The target is an ATP-binding protein from Eubacteriales, or possibly one domain of it, and the binder was an 86-residue minibinder.

Target sequence: MIKQEITLRVPGQKEYALVLRLALGGVAMLKDLDAGALDDLRNASDEAVDCLLHQGRDVSWLTLYVLDGGDKLTIRICAEFTGEGGLTIDADEAEVSRAVLETLIPEVEMCQQDCGCIEAISLTLKKAVAMGA

Starting binder: MLEEVLRELEEKARDLTPEEREFLRGHVMTAYAHYAATGEFPLPAKAVFKEFLRFVGGNVKAARRMLKIHIYLENLIERRFAEARQ

A model of the two together, with the target as the first chain:
């Protein structure tokens, strides 16, 4: 069962990625994530934001969702584009971004519009097991 | 601090080929020097991945193994400099 989440909406500019990084620190504390998991989430979040902002379309907003599924935690970052589409996304760049994200996070989903633009990236990881590490 | 980073590299990179390890080492040393001087890493993860991928001739699994170690070491570098500022 997915539990009530945090939602944080910021302007679609790379300077606001810092705000997202700070929020992930707070989430890590609330969800008792170890330092390694926080590091991986922050690096993956940075890559996700970079991916969403550099598809040749202007992004008006980035929204961070925190979704708690009990044994798993999902961080979802969504882009709202301006109404002026028409630029072709480079499929090779999308594949590189996916490979980087999958290197950091066990479960990665990239949600694409019909045009091929990625509109959302979901990063899902297991919560810390009580084995210490 | 650099000595610790390189020691961790040798441990984490045991399964890499000698050529992969040497290439990774060069990238890590460059990242360390740049971070020490500017507080930022010289390349985003995507750029580092592309360089690793080119080095290994398109072998995605090999490039991802190298990238994971590189990012781990970047995190260690950040952590150690943050601790030193206290």
């Amino acid at each position: 069962m997915i539990k009530q989440e945090i939602t944080l909406r910021v302007p679609g500019q790379k300077e606001y990625a810092l705000v997202l990084r700070l929020a992930l620190g707070g989430v890590a504390m609330l969800k008792d994530l170890d330092a390694g998991a926080l590091d991986d989430l922050r690096n993956a979040s940075d890559e996700a934001v970079d991916c969403l902002l550099h598809q040749g379309r202007d992004v008006s907003w980035l929204t961070l969702y925190v979704l708690d599924g009990g044994d798993k935690l999902t961080i979802r970052i969504c882009a709202e584009f301006t109404g002026e589409g028409g630029l072709t996304i480079d499929a090779d760049e999308a594949e590189v971004s996916r490979a980087v994200l999958e290197t950091l996070i066990p479960e990665v989903e990239m949600c694409q519009q019909d045009c091929g633009c990625i509109e959302a990236i979901s990063l899902t990881l297991k919560k810390a097991v009580a084995m210490g590490a | 601090m650099l000595e610790e980073v390189l020691r961790e590299l040798e441990e984490k990179a045991r399964d890499l080929t000698p050529e992969e390890r040497e290439f990774l080492r060069g990238h890590v040393m460059t990242a360390y020097a740049h971070y020490a001087a500017t507080g930022e890493f010289p390349l985003p993860a995507k750029a580092v991945f592309k360089e690793f991928l080119r080095f290994v001739g398109g072998n995605v699994k090999a490039a991802r193994r190298m990238l994971k170690i590189h990012i781990y070491l970047e995190n260690l570098i950040e952590r150690r400099f943050a601790e030193a500022r206290q």

The site lay on target helices, where hydrophobic Val96, Ala99, Val100 and Leu104 were accompanied by polar Asn43 and Thr103 and by acidic residues including Asp39, Glu47, Asp50, Glu93 and Glu102. The binder faced it with helices 3 and 4. All structures and binding effects here are computed estimates that only experiments could confirm. Each trial modified the best design so far, called the parent.

## Trial 1

Introducing isoleucine in place of Lys46, tyrosine in place of Arg64 and lysine in place of Ile71 greatly lowered predicted affinity. No reliable pose emerged. In the parent, Lys46 on helix 3 formed salt bridges with target Glu47, Asp50 and Glu93. On helix 4, Arg64 hydrogen-bonded to the target's Glu102 backbone and Thr103, while Ile71 rested against target Asn43 and Leu104. No single mutation could be blamed.

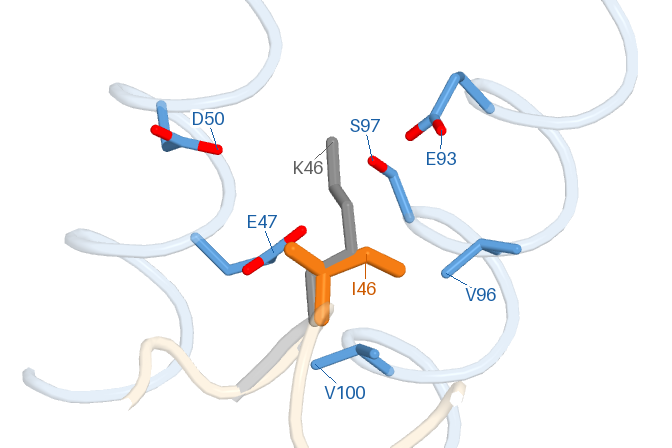
Isoleucine (orange) in place of Lys46 (gray), overlaid on the parent's pose near target Glu47, Asp50 and Glu93 (blue). Throughout, dashed lines are the polar contacts of just the one model drawn; the text goes by what most predictions agree on, which may be fewer bonds.

## Trial 2

Our model suggested that proline in place of Lys68 severely hindered recognition. Lysine had touched target Thr103, but the variant could not be placed with confidence. Proline lacks a backbone amide hydrogen and probably distorted helix 4.

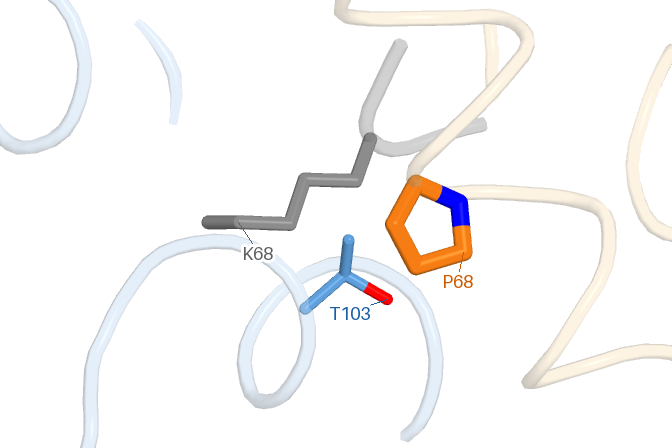
Proline in place of Lys68, beside target Thr103.

## Trial 3

The variant with histidine in place of Arg64, set against the parent, was a weaker predicted binder. Its pose was uncertain. The shorter, stiffer histidine may have been unable to reproduce arginine's hydrogen bonds to target Glu102 and Thr103.

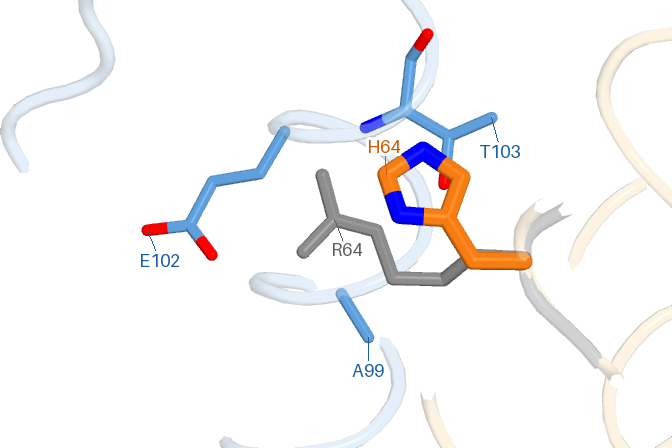
Histidine in place of Arg64, overlaid on the parent's pose near target Glu102 and Thr103.

## Trial 4

Tryptophan in place of Phe49, glycine in place of Arg64 and leucine in place of Lys68 together hurt predicted binding. No dependable pose resulted. Phe49 on helix 3 had covered target Val96, Ala99 and Val100. Tryptophan might have crowded that patch, or glycine loosened helix 4, but the effects were inseparable.

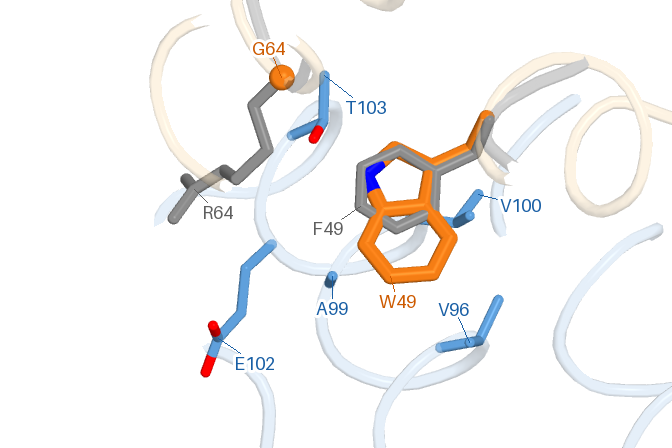
Tryptophan in place of Phe49 and glycine in place of Arg64, overlaid on the parent's pose near target Val96, Val100 and Glu102.

## Trial 5

Introducing phenylalanine in place of Lys68 lowered predicted affinity. Both side chains lay against target Thr103, so the contacts did not explain the loss. Removing a positive charge near an acidic surface may have contributed.

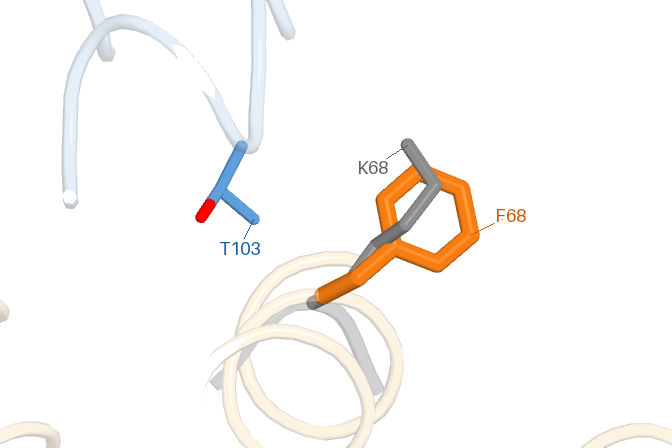
Phenylalanine in place of Lys68, beside target Thr103.

## Trial 6

Our model suggested that isoleucine in place of Pro42, serine in place of Lys46 and glutamate in place of Arg64 hindered recognition. The binder's position became uncertain. Pro42, in a loop, had made no lasting target contact. Glutamate might have been repelled by target Glu102, though this trial did not isolate it.

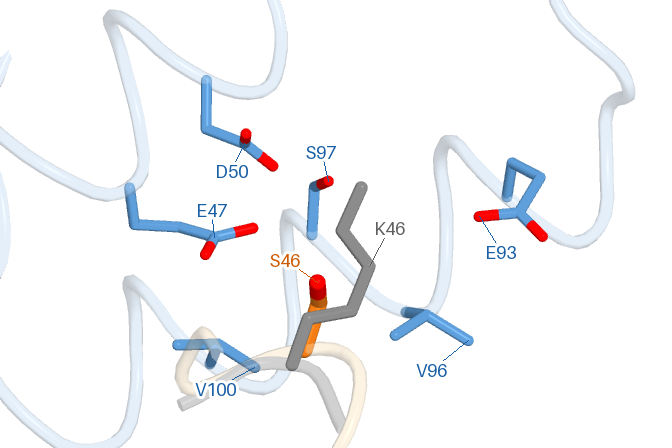
Serine in place of Lys46, near target Glu47, Asp50 and Glu93.

## Trial 7

The variant with lysine in place of Pro44, lysine in place of Arg64 and methionine in place of Ile71 was a much stronger predicted binder than the parent. Loop residue 44, previously without steady contact, now formed a salt bridge with target Asp50. Lys64 traded arginine's hydrogen bonds for packing against target Ala99 and a salt bridge with target Glu102. Met71 retained isoleucine's partners. The new charge pairs plausibly helped, although credit belonged to the set, which became the parent.

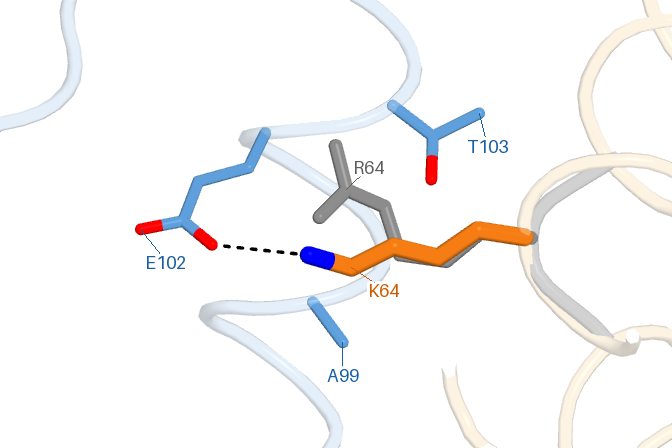
Lysine in place of Arg64, near target Ala99 and Glu102.

## Trial 8

Glutamate in place of Lys68 hurt predicted binding. Contact with target Thr103 survived, but elsewhere the binder's Lys46 lost its salt bridge with target Glu47. A negative charge probably suited this acidic site poorly.

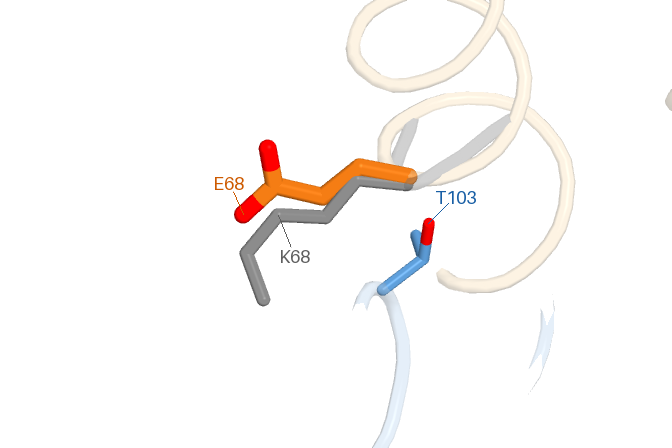
Glutamate in place of Lys68, beside target Thr103.

## Trial 9

Introducing asparagine in place of Lys50, arginine in place of Leu67 and tyrosine in place of Lys68 sharply lowered predicted affinity. No convincing pose was found. Lys50 on helix 3 had paired with target Glu93 and touched target Val96, while Leu67 on helix 4 had packed against target Val100 and Thr103. Burying arginine there could have been costly, but any of the mutations might have contributed.

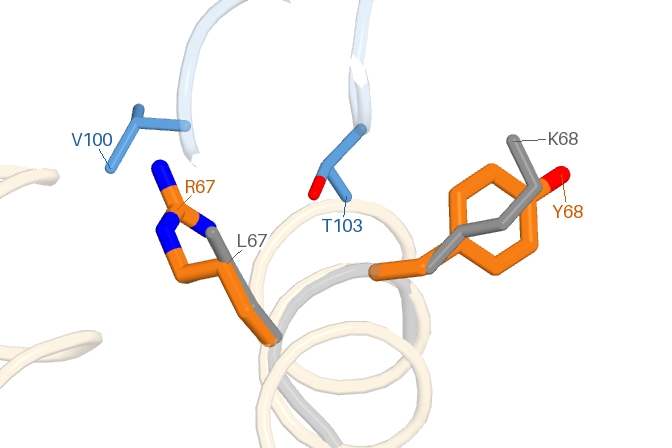
Arginine in place of Leu67 and tyrosine in place of Lys68, overlaid on the parent's pose near target Val100 and Thr103.

## Trial 10

Our model suggested that methionine in place of Leu67 strongly hindered recognition. Methionine kept the contact with target Thr103 but lost that with target Val100. Hydrophobicity alone was apparently insufficient without leucine's branched shape.

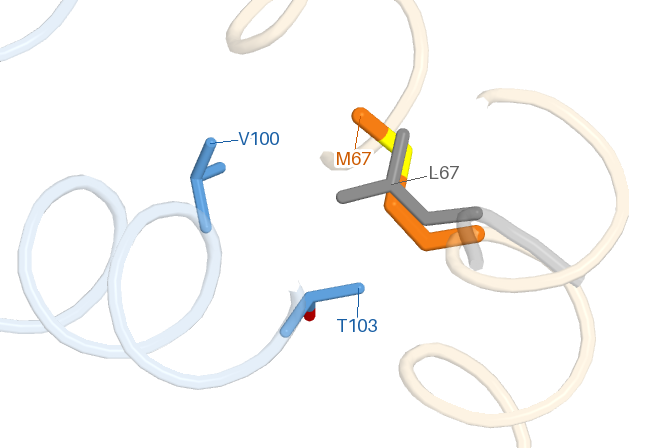
Methionine in place of Leu67, near target Val100 and Thr103.

## Trial 11

The variant with leucine in place of Lys64 was predicted to bind far more weakly than the parent. It had no trustworthy pose. Leucine could neither pair with target Glu102 nor form side-chain hydrogen bonds, suggesting that this position needed a polar tip.

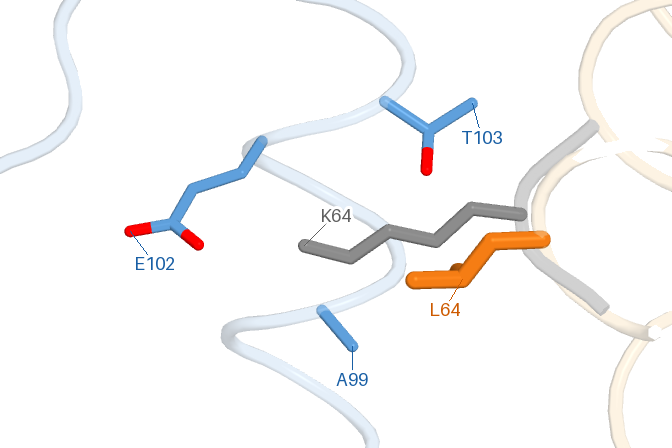
Leucine in place of Lys64, near target Ala99 and Glu102.

## Trial 12

Valine in place of Leu67 badly hurt predicted binding. Like methionine, it touched target Thr103 but missed target Val100. Valine is branched but one carbon shorter than leucine, and probably lacked the reach.

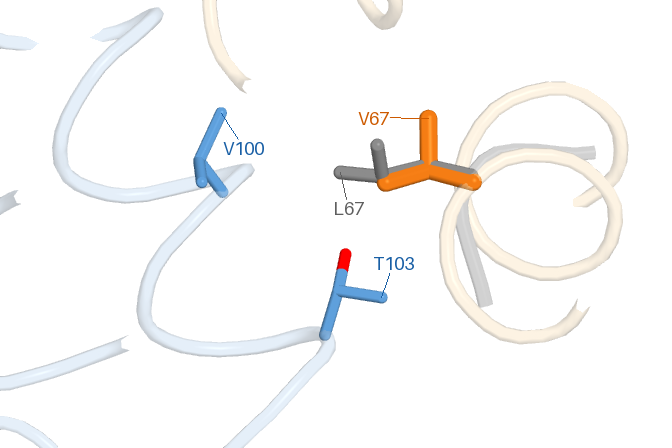
Valine in place of Leu67, near target Val100 and Thr103.

## Trial 13

Introducing serine in place of Lys46 raised predicted affinity. Serine only grazed the target, giving up three salt bridges and a hydrogen bond to target Ser97. Meanwhile, the binder's Lys44 gained packing against target Asp50. The two lysines may have competed for that acid, although the contacts did not fully explain the gain. The mutation, part of a losing combination in trial 6, was carried forward.

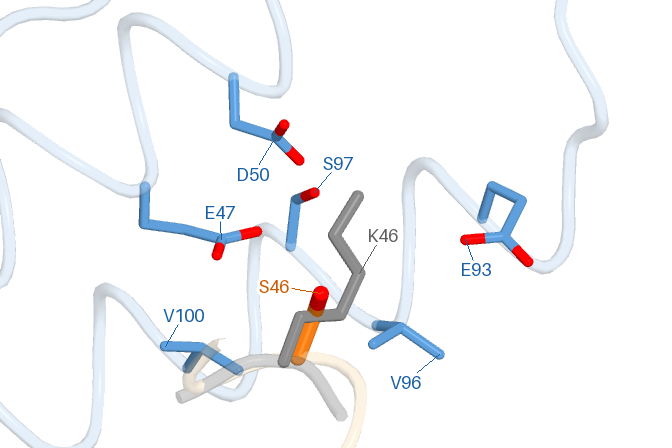
Serine in place of Lys46, near target Glu47, Asp50 and Glu93.

## Trial 14

Our model suggested that proline in place of Lys44, arginine in place of Lys64 and leucine in place of Met71 hindered recognition. Arginine regained its original hydrogen bonds, but the salt bridges with target Asp50 and Glu102 disappeared. Leu71 touched target Leu104 without reaching target Asn43. Largely undoing trial 7 supported the value of those mutations as a group.

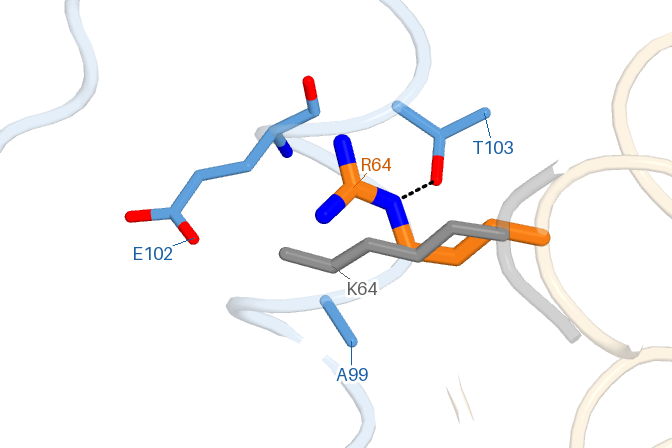
Arginine in place of Lys64, near target Glu102 and Thr103.

## Trial 15

The variant with aspartate in place of Lys44, serine in place of Lys50 and glutamate in place of Lys68 was a weaker predicted binder than the parent. The pose shifted. Asp44 made no lasting contact, Ser50 merely brushed target Thr103, and Glu68 moved from target Thr103 to Val96. Losing the salt bridges with target Asp50 and Glu93 while adding two acids probably disfavored the original arrangement.

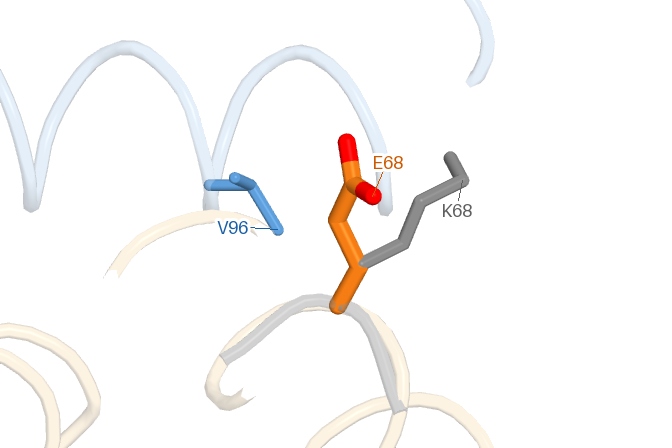
Glutamate in place of Lys68, near target Val96, with the parent overlaid on the new pose.

## Trial 16

Leucine in place of Lys50 hurt predicted binding. The binder again adopted a different pose, with leucine against target Thr103 rather than Val96. Lysine's salt bridge with target Glu93 had probably helped to orient helix 3.

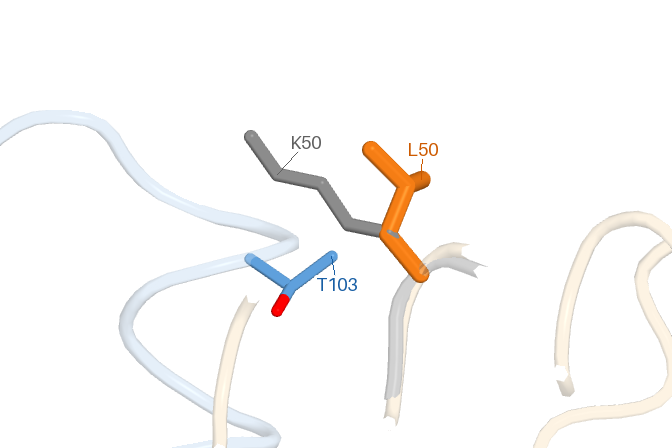
Leucine in place of Lys50, near target Thr103, with the parent overlaid on the new pose.

## Trial 17

Introducing tyrosine in place of Leu67 greatly lowered predicted affinity. The modelled placement was unreliable. A large ring with a polar hydroxyl probably fitted poorly into the space leucine had filled against target Val100 and Thr103.

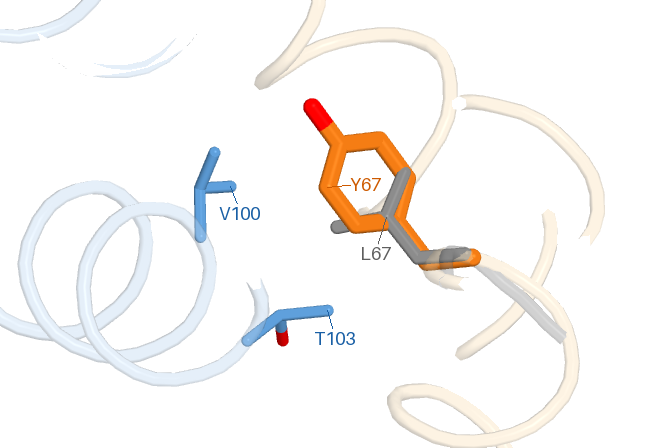
Tyrosine in place of Leu67, overlaid on the parent's pose near target Val100 and Thr103.

## Trial 18

Our model suggested that lysine in place of Ala45 severely hindered recognition. Alanine, on helix 3, had lightly touched target Glu47 and Val100. Lysine instead lay against target Asn43 and formed no salt bridge. The position may have been too cramped for a long, charged side chain.

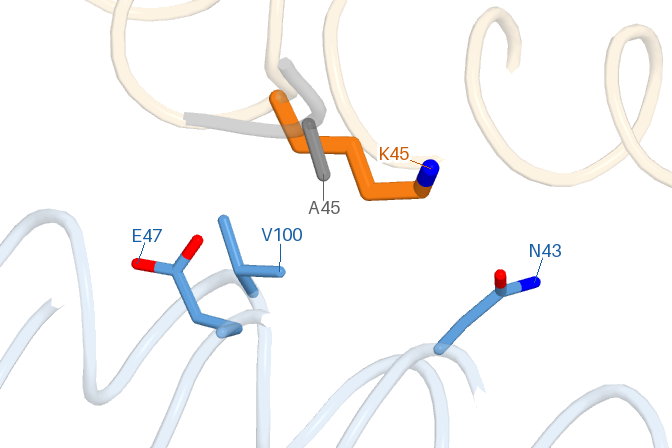
Lysine in place of Ala45, near target Asn43, Glu47 and Val100.

## Trial 19

The variant with glutamine in place of Lys64, set against the parent, was a stronger predicted binder. Glutamine gave up the salt bridge with target Glu102 and hydrogen-bonded to the backbone of target Ala99. A flexible polar side chain thus seemed to matter more here than charge. This mutation was kept.

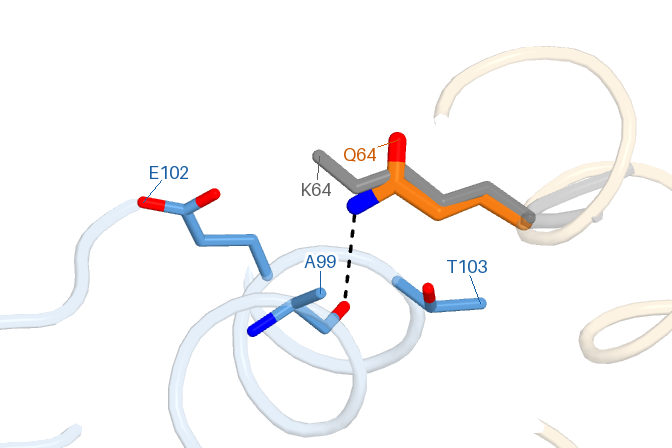
Glutamine in place of Lys64, near target Ala99 and Glu102.

## What the target favors

The best design came from trial 19 and carried Lys44, Ser46, Gln64 and Met71. It had a confidently modelled interface and was predicted to bind far better than the starting design.

Final binder: MLEEVLRELEEKARDLTPEEREFLRGHVMTAYAHYAATGEFPLKASAVFKEFLRFVGGNVKAAQRMLKIHMYLENLIERRFAEARQ

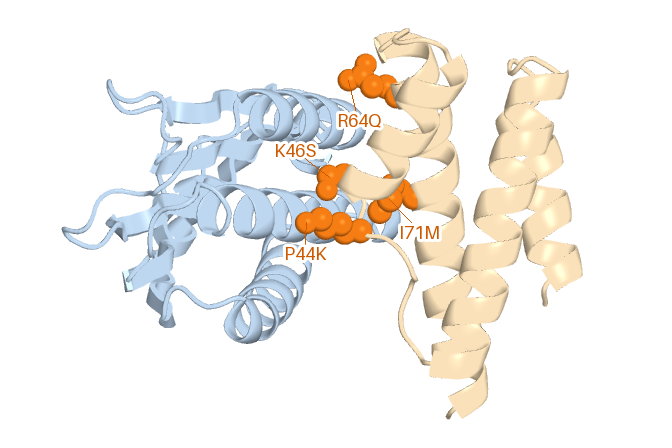
The final complex, with the target pale blue, the binder pale orange and side chains that differ from the start as orange spheres.

The predictions favored a closely fitted hydrophobic center, with binder Phe49 over target Val96, Ala99 and Val100, Leu67 against target Val100 and Thr103, and Met71 against target Asn43 and Leu104. Leucine at 67 was especially hard to replace, whereas Phe49 and Met71 were never tested alone.

Around this center, the predictions favored binder lysines at 44, 50 and 68, facing target Asp50, Glu93 and Thr103, respectively, and a flexible hydrogen-bond donor at 64, preferably glutamine. Binder Asn75 and Arg79, never varied, completed the interface with a hydrogen bond to target Asn43 and a salt bridge with target Asp39.

Positive charge was not favored everywhere, since binder positions 45 and 46 did better with small side chains than with lysine. The predictions also argued against proline within helix 4, glutamate or phenylalanine at 68, leucine at 50 or 64, histidine at 64, and any tested departure from leucine's size and shape at 67.